# Mutating a minibinder against a bacterial GatB/YqeY domain-containing protein

Target, a bacterial GatB/YqeY domain-containing protein: MSLRDRLTEAMKTAMRAKDDITLATVRQVRSVVKNREIELKSELDDQGIGEVIASLVKQRRESIRMFAEAGRNDLAEKEERELQILLGFLPEQLTREEIAALVDRIVVESGAQGTKDMGRVMKLVMPHVAGRADGKLVNEAVRDRLSAA

Starting minibinder: DELEELYEDLRLQRKDKRRYYADLKAIAAERGASPALKKLLKEAKKQIRFYERQIKRVLKRLKQYRREERRRRQ

Backbone model:
């Protein structure tokens, strides 16, 4: 089943269940996809739709941190519920331990020796995590590993 | 019919983004606007303007469709 079909089914299920949060979240994805397809004058495939969802995930993670830092846990919790709905359409996310192991392997293989190599290591790591990790956690893991060297 | 559905979806997205923007503005008024908060405000405002433009385009198409429908009924 295509990602487009999964989104359509999720919307129908949310409508029948009167699940307003899922319905609103899936509607956002569909609207962003549709507007991008109009701009490109072509349909997005599963990869393109996945990229839209990944960008919305990134926005939710930034919002959660901001609302939590401001003491607005009510807003952060709403964003978190929407984030989990979005993540349900993406591949399984890497754990902190998996990110750390990947970063260690790349640091060893690349010969990186310190924080001046930060940019080079990030460029090597990012293709391996595409859509499966919070970029902030990856950055922290690389910084931590290079500082420990 | 598809145009009407798209119109309502875009209006719902604009409403949700306006609420989100208002919540961020309230935080900025209370605590000041950090660089991270300024970035989120800017992005939200850009998205609201995008929805506003798309709503106008779809509404124009709806009005054209309704005029054509009236002519066919005559």
């Amino acid at each position: 089943m295509s990602l487009r079909d999964r989104l359509t089914e999720a919307m129908k299920t949310a409508m029948r269940a009167k699940d307003d949060i899922t319905l609103a979240t899936v509607r956002q994805v569909r609207s962003v996809v549709k507007n991008r397809e109009i701009e490109l004058k072509s349909e997005l495939d599963d990869q393109g739709i996945g990229e839209v969802i990944a960008s919305l995930v990134k926005q939710r993670r930034e919002s959660i941190r901001m609302f939590a830092e401001a003491g607005r846990n009510d807003l952060a919790e709403k964003e978190e519920r929407e984030l989990q709905i979005l993540l349900g359409f993406l591949p399984e996310q890497l754990t902190r331990e998996e990110i750390a192991a990947l970063v260690d392997r790349i640091v060893v293989e690349s010969g990186a020796q310190g924080t001046k190599d930060m940019g080079r290591v990030m460029k090597l790591v990012m293709p391996h995590v595409a859509g499966r990790a919070d970029g902030k956690l990856v950055n922290e893991a690389v910084r931590d590993r290079l500082s420990a060297a | 019919d598809e145009l009407e559905e798209l119109y309502e979806d875009l209006r719902l997205q604009r409403k949700d983004k306006r609420r989100y923007y208002a919540d961020l503005k309230a935080i900025a008024a209370e605590r000041g606007a950090s660089p991270a908060l300024k970035k989120l405000l800017k992005e939200a405002k850009k998205q609201i303007r995008f929805y506003e433009r798309q709503i106008k385009r779809v509404l124009k198409r709806l009005k054209q469709y309704r005029r054509e429908e009236r002519r066919r009924r005559q």

All structures and binding outcomes described here were computed, and none was measured.

## Gln13Phe/Ile27Lys/Ala36Ser

In the starting binder, the initial reference, Gln13 lay against target Gln28, Ile27 covered target Phe67 and Ala70, and Ala36 grazed target Met66. Predicted binding was far weaker. The candidate could not be placed reliably, so contacts offered no explanation, although a charge on that nonpolar patch was a plausible liability.

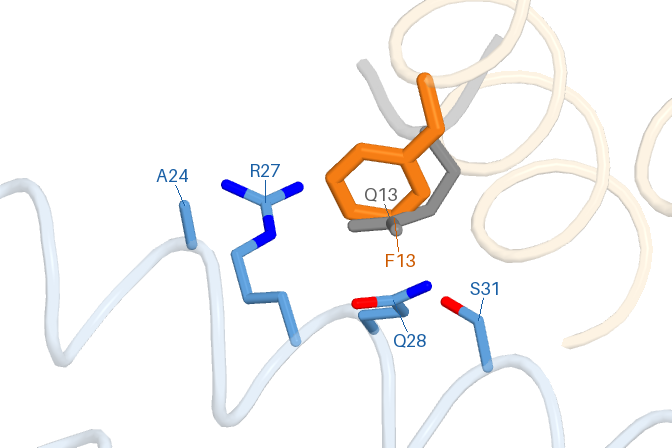
Gln13Phe near target Arg27, Gln28 and Ser31, with the old side chain gray, the new one orange and target residues blue. Only one of the repeated predictions is pictured each time, with dashes for its possible hydrogen bonds; the text goes by what most predictions agree on, which may be fewer bonds.

## Leu6Phe/Glu43Gln

Binder Leu6 had no lasting contact, and Glu43 sat near the similarly charged target Glu62. This candidate came out ahead in the prediction and became the reference. Phe6 rested on target Lys34, Asn35 and Ile38, Gln43 only brushed Glu62, and binder Glu5 gained a salt bridge to target Arg30. Added packing, reduced repulsion or both probably helped.

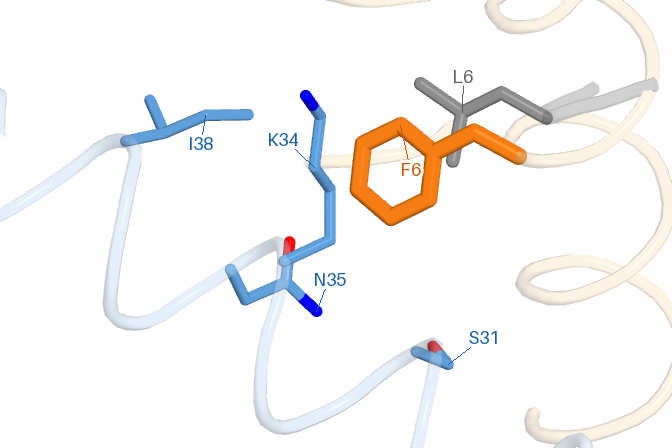
Leu6Phe beside target Lys34, Asn35 and Ile38.

## Ile27Ala/Leu37Tyr/Phe50Glu

Binder Ile27 contacted target Phe67, Ala70 and Arg72, Leu37 met target Met66, and Phe50 met target Asn35. The mutations were computed to be unfavorable. Ala27 reached only Phe67, and Glu50 lay near target Glu39. Lost packing and charge repulsion may have outweighed a new hydrogen bond from Tyr37 to the Met66 backbone.

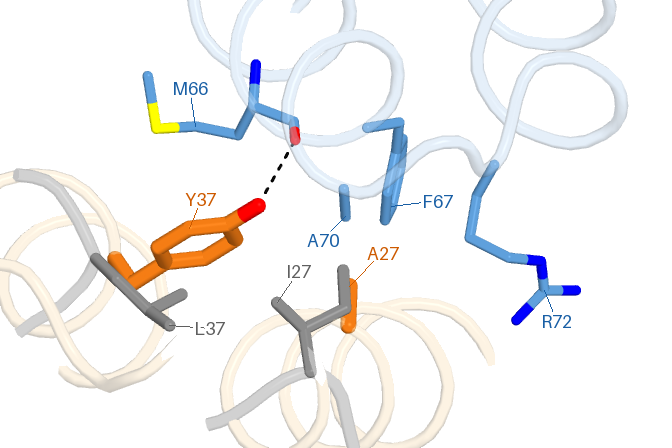
Ile27Ala/Leu37Tyr with target Met66, Phe67, Ala70 and Arg72.

## Leu12Val/Leu37Glu

Binder Leu12 skimmed target Arg27, while Leu37 leaned on target Met66. The pair was predicted to impair binding. Val12 made no persistent contact, and binder Arg31 lost a hydrogen bond to the backbone of target Glu69. Glu37 still touched Met66, but a carboxylate was probably a poor partner for methionine.

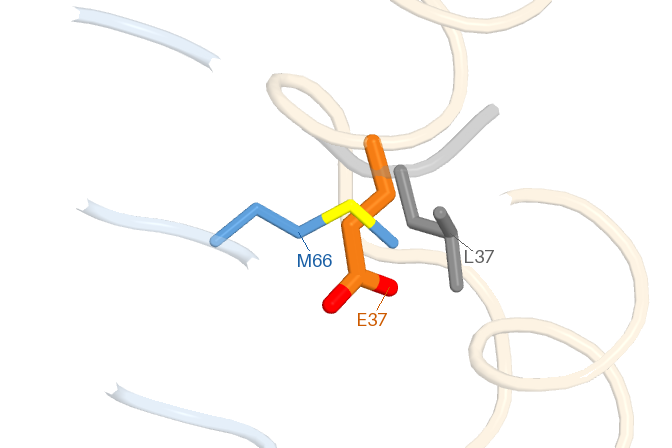
Leu37Glu against target Met66.

## Tyr20Ile/Ala36Ser/Tyr51Ala

Binder Tyr20 hydrogen-bonded to target Ser63 and packed against it and Phe67. Ala36 lightly touched target Met66, as Tyr51 did target Ser31, Val32 and Asn35. The candidate fell far behind in the prediction. Ile20 made only glancing contacts, Ala51 made none that lasted, and Ser36 changed little. Losing the ring and hydroxyl of Tyr20 was a likely cause, though not an isolated one.

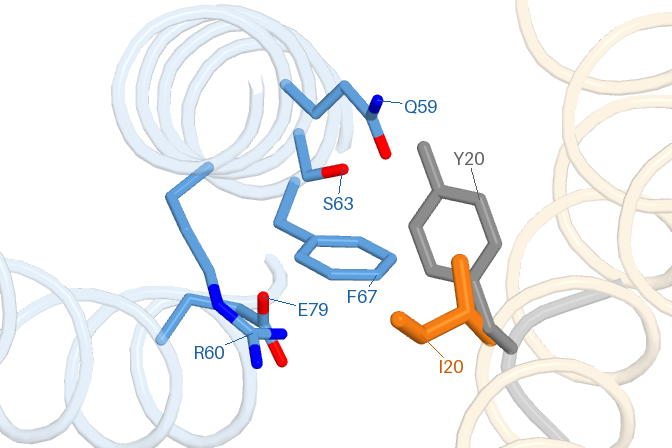
Tyr20Ile among target Arg60, Ser63, Phe67 and Glu79.

## Glu8Gly/Pro35Gly/Ile55Leu

None of these binder residues touched the target consistently. Predicted binding was stronger, and all three mutations entered the reference. The Gly8 backbone hydrogen-bonded to target Arg27, and binder Leu12 settled onto target Ala24 and Arg27. Gly35 and Leu55 stayed off the interface. Removing a side chain may have let the first helix sit closer, but the individual contributions were unresolved.

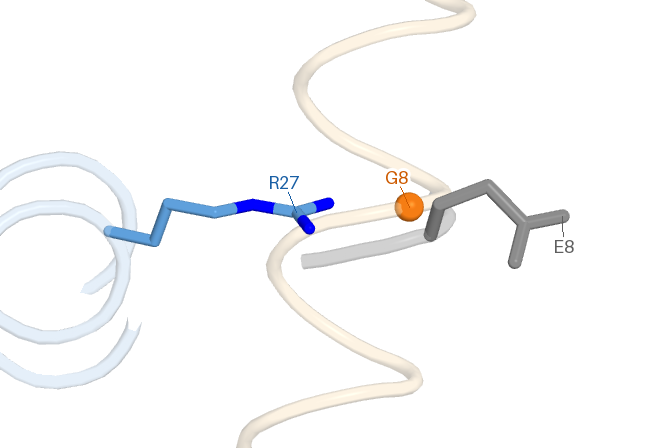
Glu8Gly next to target Arg27.

## Phe6Tyr/Ile27Glu/Leu40Gln

Binder Phe6 lay on target Lys34, Asn35 and Ile38, Ile27 on target Phe67, Ala70 and Arg72, and Leu40 on target Met66. The set was computed to be highly unfavorable, and no dependable binding arrangement emerged. Each mutation made a packing residue more polar. Charges of both signs at position 27 had now accompanied large losses, suggesting a need for a hydrophobic residue.

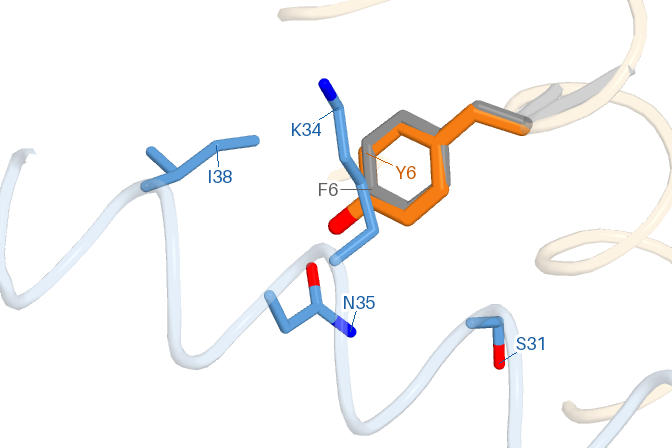
Phe6Tyr, overlaid on the earlier design's pose, near target Lys34, Asn35 and Ile38.

## Glu2Asn/Phe6Leu/Leu10Ile

Binder Glu2 had no stable partner, Phe6 held its patch around target Ile38, and Leu10 grazed target Asn35. The candidate came out behind in the prediction. The binder shifted, none of the new residues kept a contact, and its salt bridges to target Arg30 disappeared. This was consistent with the phenylalanine ring helping to hold the reference in position.

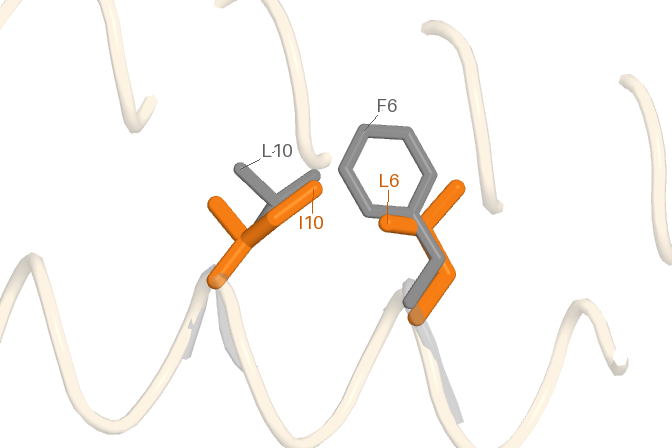
Phe6Leu/Leu10Ile, with the old binder overlaid on the new pose and no target residue near enough to draw.

## Glu5Gln/Asp16Ser/Asp23Glu

Binder Glu5 formed a salt bridge with target Arg30, Asp16 had no regular partner, and Asp23 rested on target Leu75. Predicted binding was essentially unchanged, so the reference stood. Gln5 hydrogen-bonded to Arg30, while the longer Glu23 kept Leu75 and reached target Arg72. One salt bridge may simply have replaced another.

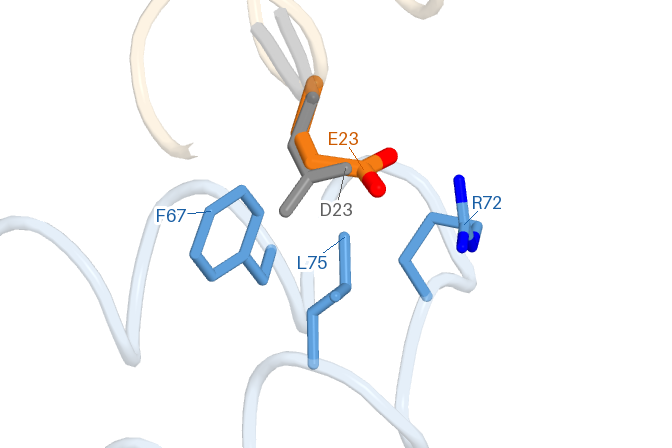
Asp23Glu with target Phe67, Arg72 and Leu75.

## Leu10Ile/Arg31Thr/Tyr51Gly

Binder Arg31 hydrogen-bonded to the backbone of target Glu69 and lay over Ala70. Leu10 and Tyr51 both brushed target Asn35, and Tyr51 also Val32. The mutations were predicted to impair binding severely. Ile10 just reached target Ser31, and neither Thr31 nor Gly51 held a contact. Threonine was presumably too short to replace arginine, and glycine may have destabilized the second helix.

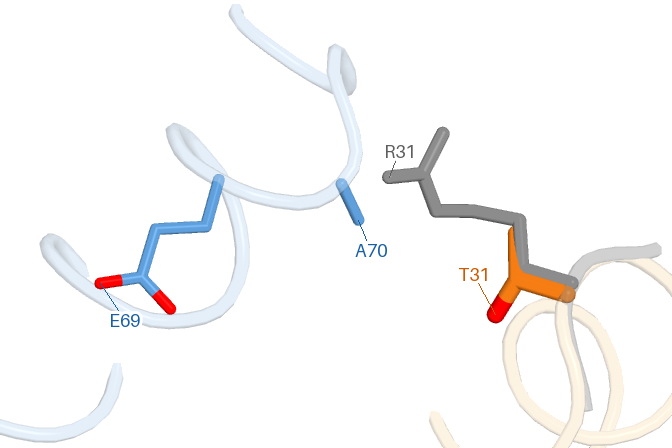
Arg31Thr opposite target Glu69 and Ala70.

## Lys17Glu/Gln47Met/Phe50Met

Binder Lys17 and Gln47 scarcely reached target Gln59, and Phe50 sat on target Asn35. The combination was computed to be favorable and became the reference. The binder shifted, so that Glu17 hydrogen-bonded to target Gln28, Met47 packed against target Val32, and Met50 spanned target Ser31, Val32 and Asn35. Flexible, nonpolar methionines seemed to suit this surface, and the gains apparently outweighed Phe6 leaving target Lys34 and Asn35.

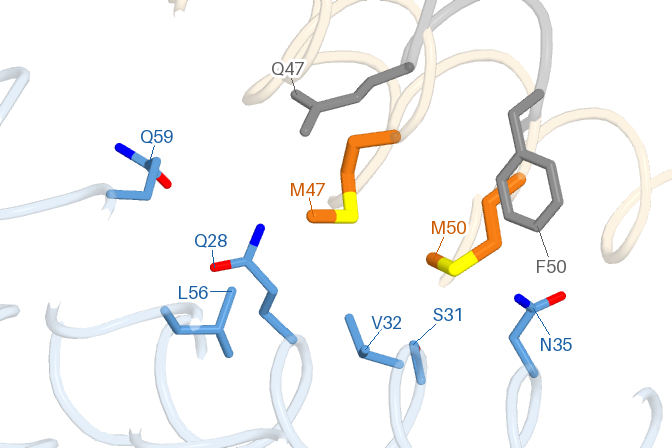
Gln47Met/Phe50Met around target Ser31, Val32 and Asn35.

## Asp9Asn/Gln13Leu/Leu37Ile

Binder Asp9 formed a salt bridge with target Arg27, Gln13 touched Arg27 and hydrogen-bonded to target Ser31, and Leu37 met target Met66. The candidate drew level in the prediction and was not adopted. Asn9 hydrogen-bonded to Arg27, Leu13 lay along Arg27 and target Gln28, and Ile37 retained Met66. Replacements of similar size appeared able to preserve the fit.

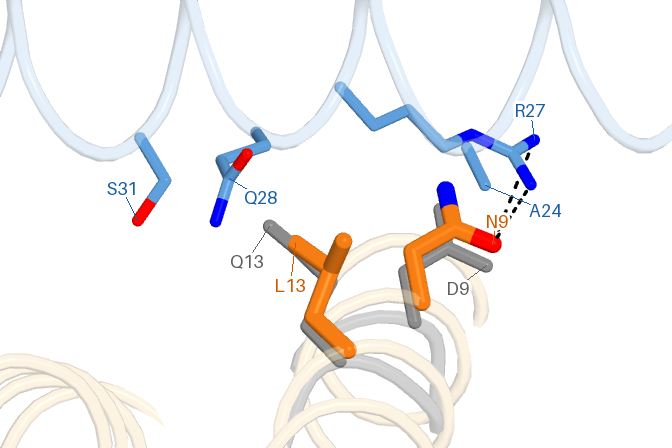
Asp9Asn/Gln13Leu facing target Arg27, Gln28 and Ser31.

## Glu17Ala/Tyr20Arg/Leu40Met

Binder Glu17 hydrogen-bonded to target Gln28. Tyr20 did so to target Gln59 while covering Ser63 and Phe67, and Leu40 contacted target Glu62, Ser63 and Met66. Predicted binding was much weaker. Met40 kept those partners, but Ala17 lost its bond. Arg20 formed salt bridges with target Glu79 and Glu82, yet approached the positive Arg60. As with isoleucine, giving up the tyrosine's packing was probably costly.

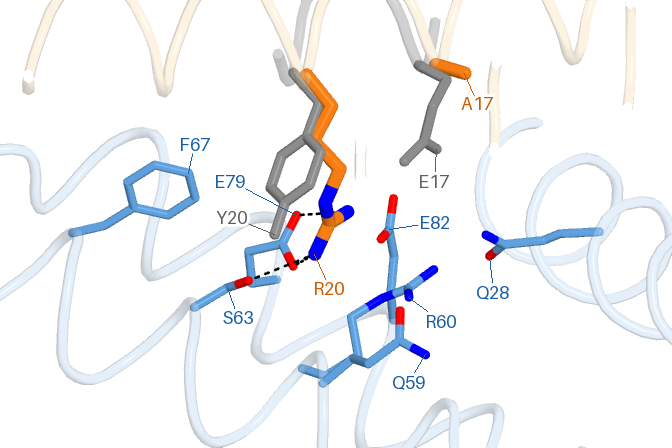
Glu17Ala/Tyr20Arg with target Gln28, Arg60, Phe67, Glu79 and Glu82.

## Lys39Glu/Arg53Asp

Binder Lys39 paired with target Glu62 but lay near the positive Lys58, and Arg53 skimmed target Asn35 and Glu39. The charge reversals were computed to be roughly neutral and were not retained. Neither new residue engaged the target. Attraction and repulsion at position 39 may have largely cancelled.

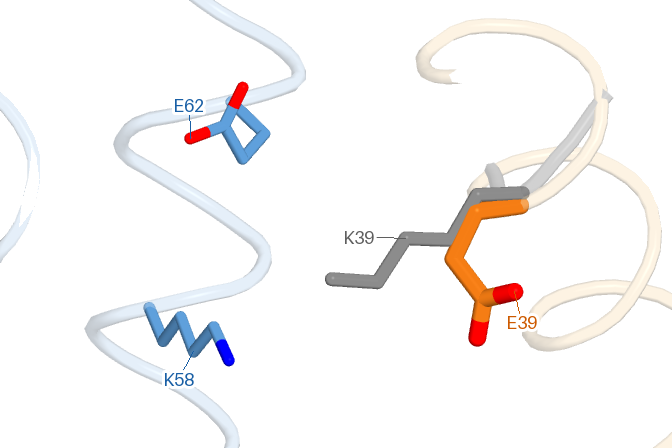
Lys39Glu near target Lys58 and Glu62.

## Asp9Gln/Glu17Phe/Arg53Lys

Binder Asp9 paired with target Arg27, Glu17 hydrogen-bonded to target Gln28, and Arg53 made only marginal contacts. The prediction placed this candidate behind the reference. Gln9 hydrogen-bonded to Arg27, Phe17 merely packed on Gln28, and Lys53 had no steady partner. Since neutral Asn9 and acidic Asp53 had been tolerated, the lost hydrogen bond at position 17 was the likelier cause.

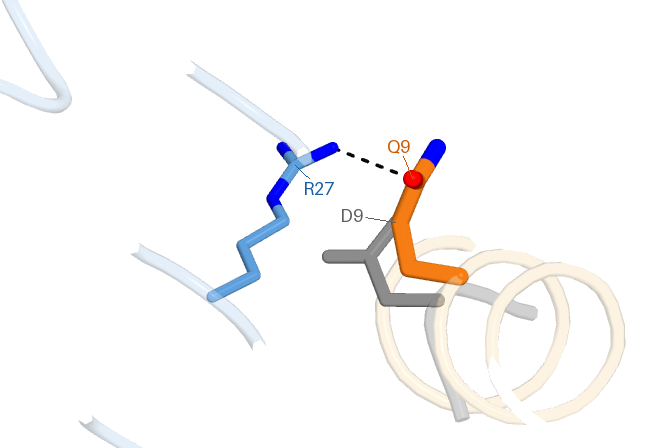
Asp9Gln beside target Arg27.

## Leu10Lys/Leu40Ala

Binder Leu10 grazed target Ser31, while Leu40 spanned target Glu62, Ser63 and Met66. Binding was predicted to be weaker. Lys10 gained a hydrogen bond to Ser31, but Ala40 kept only Met66, and the salt bridge from binder Lys39 to Glu62 disappeared. Alanine was probably too small to fill the space that leucine had occupied.

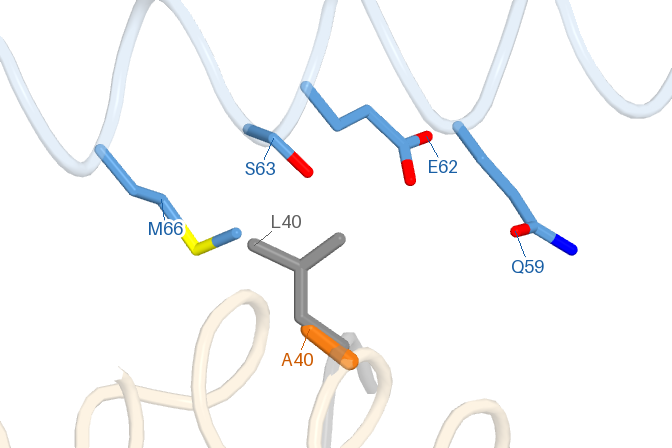
Leu40Ala with target Glu62, Ser63 and Met66.

## The resulting design

The best design carried Leu6Phe/Glu43Gln, Glu8Gly/Pro35Gly/Ile55Leu and Lys17Glu/Gln47Met/Phe50Met. Its predicted binding was far stronger than that of the starting binder, and its interface was modelled with confidence.

Final minibinder: DELEEFYGDLRLQRKDERRYYADLKAIAAERGASGALKKLLKQAKKMIRMYERQLKRVLKRLKQYRREERRRRQ

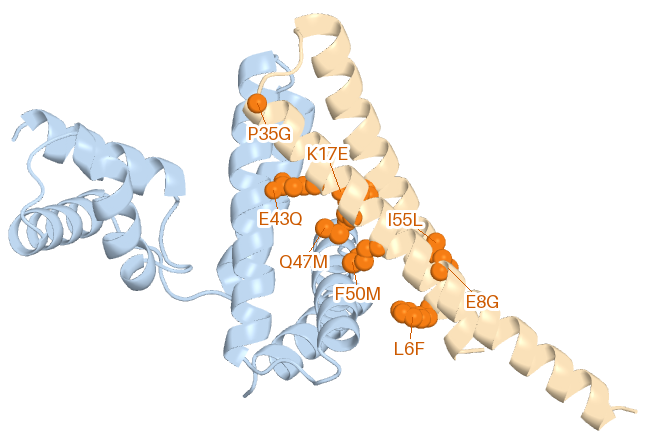
The final complex, with the target pale blue, the binder pale orange and side chains differing from the start shown as orange spheres.

## What the predictions favored

Because mutations were made in groups, preferences at single positions remained inferences. The predictions favored nonpolar cover over target Met66, Phe67 and Ala70, supplied by binder Leu24, Ile27, leucine or isoleucine at 37, and Leu40. They also favored tyrosine at binder position 20, which combined packing with a hydrogen bond, and a long Arg31 reaching the target backbone.

Around target Ser31, Val32 and Asn35, methionines at binder positions 47 and 50 were preferred. Binder position 17 appeared to need a hydrogen-bonding partner for target Gln28, while aspartate or asparagine at 9 suited target Arg27. Phe6, Gly8 and a neutral residue at 43 accompanied gains, although Phe6 later lost contacts. Individual salt bridges from binder positions 5, 9 and 39 seemed dispensable.

The changes to avoid, on these predictions, were charges at binder positions 27 and 37, an acid at 50 near target Glu39, alanine at 27 or 40, and replacement of Tyr20, Arg31 or the lightly contacting Tyr51.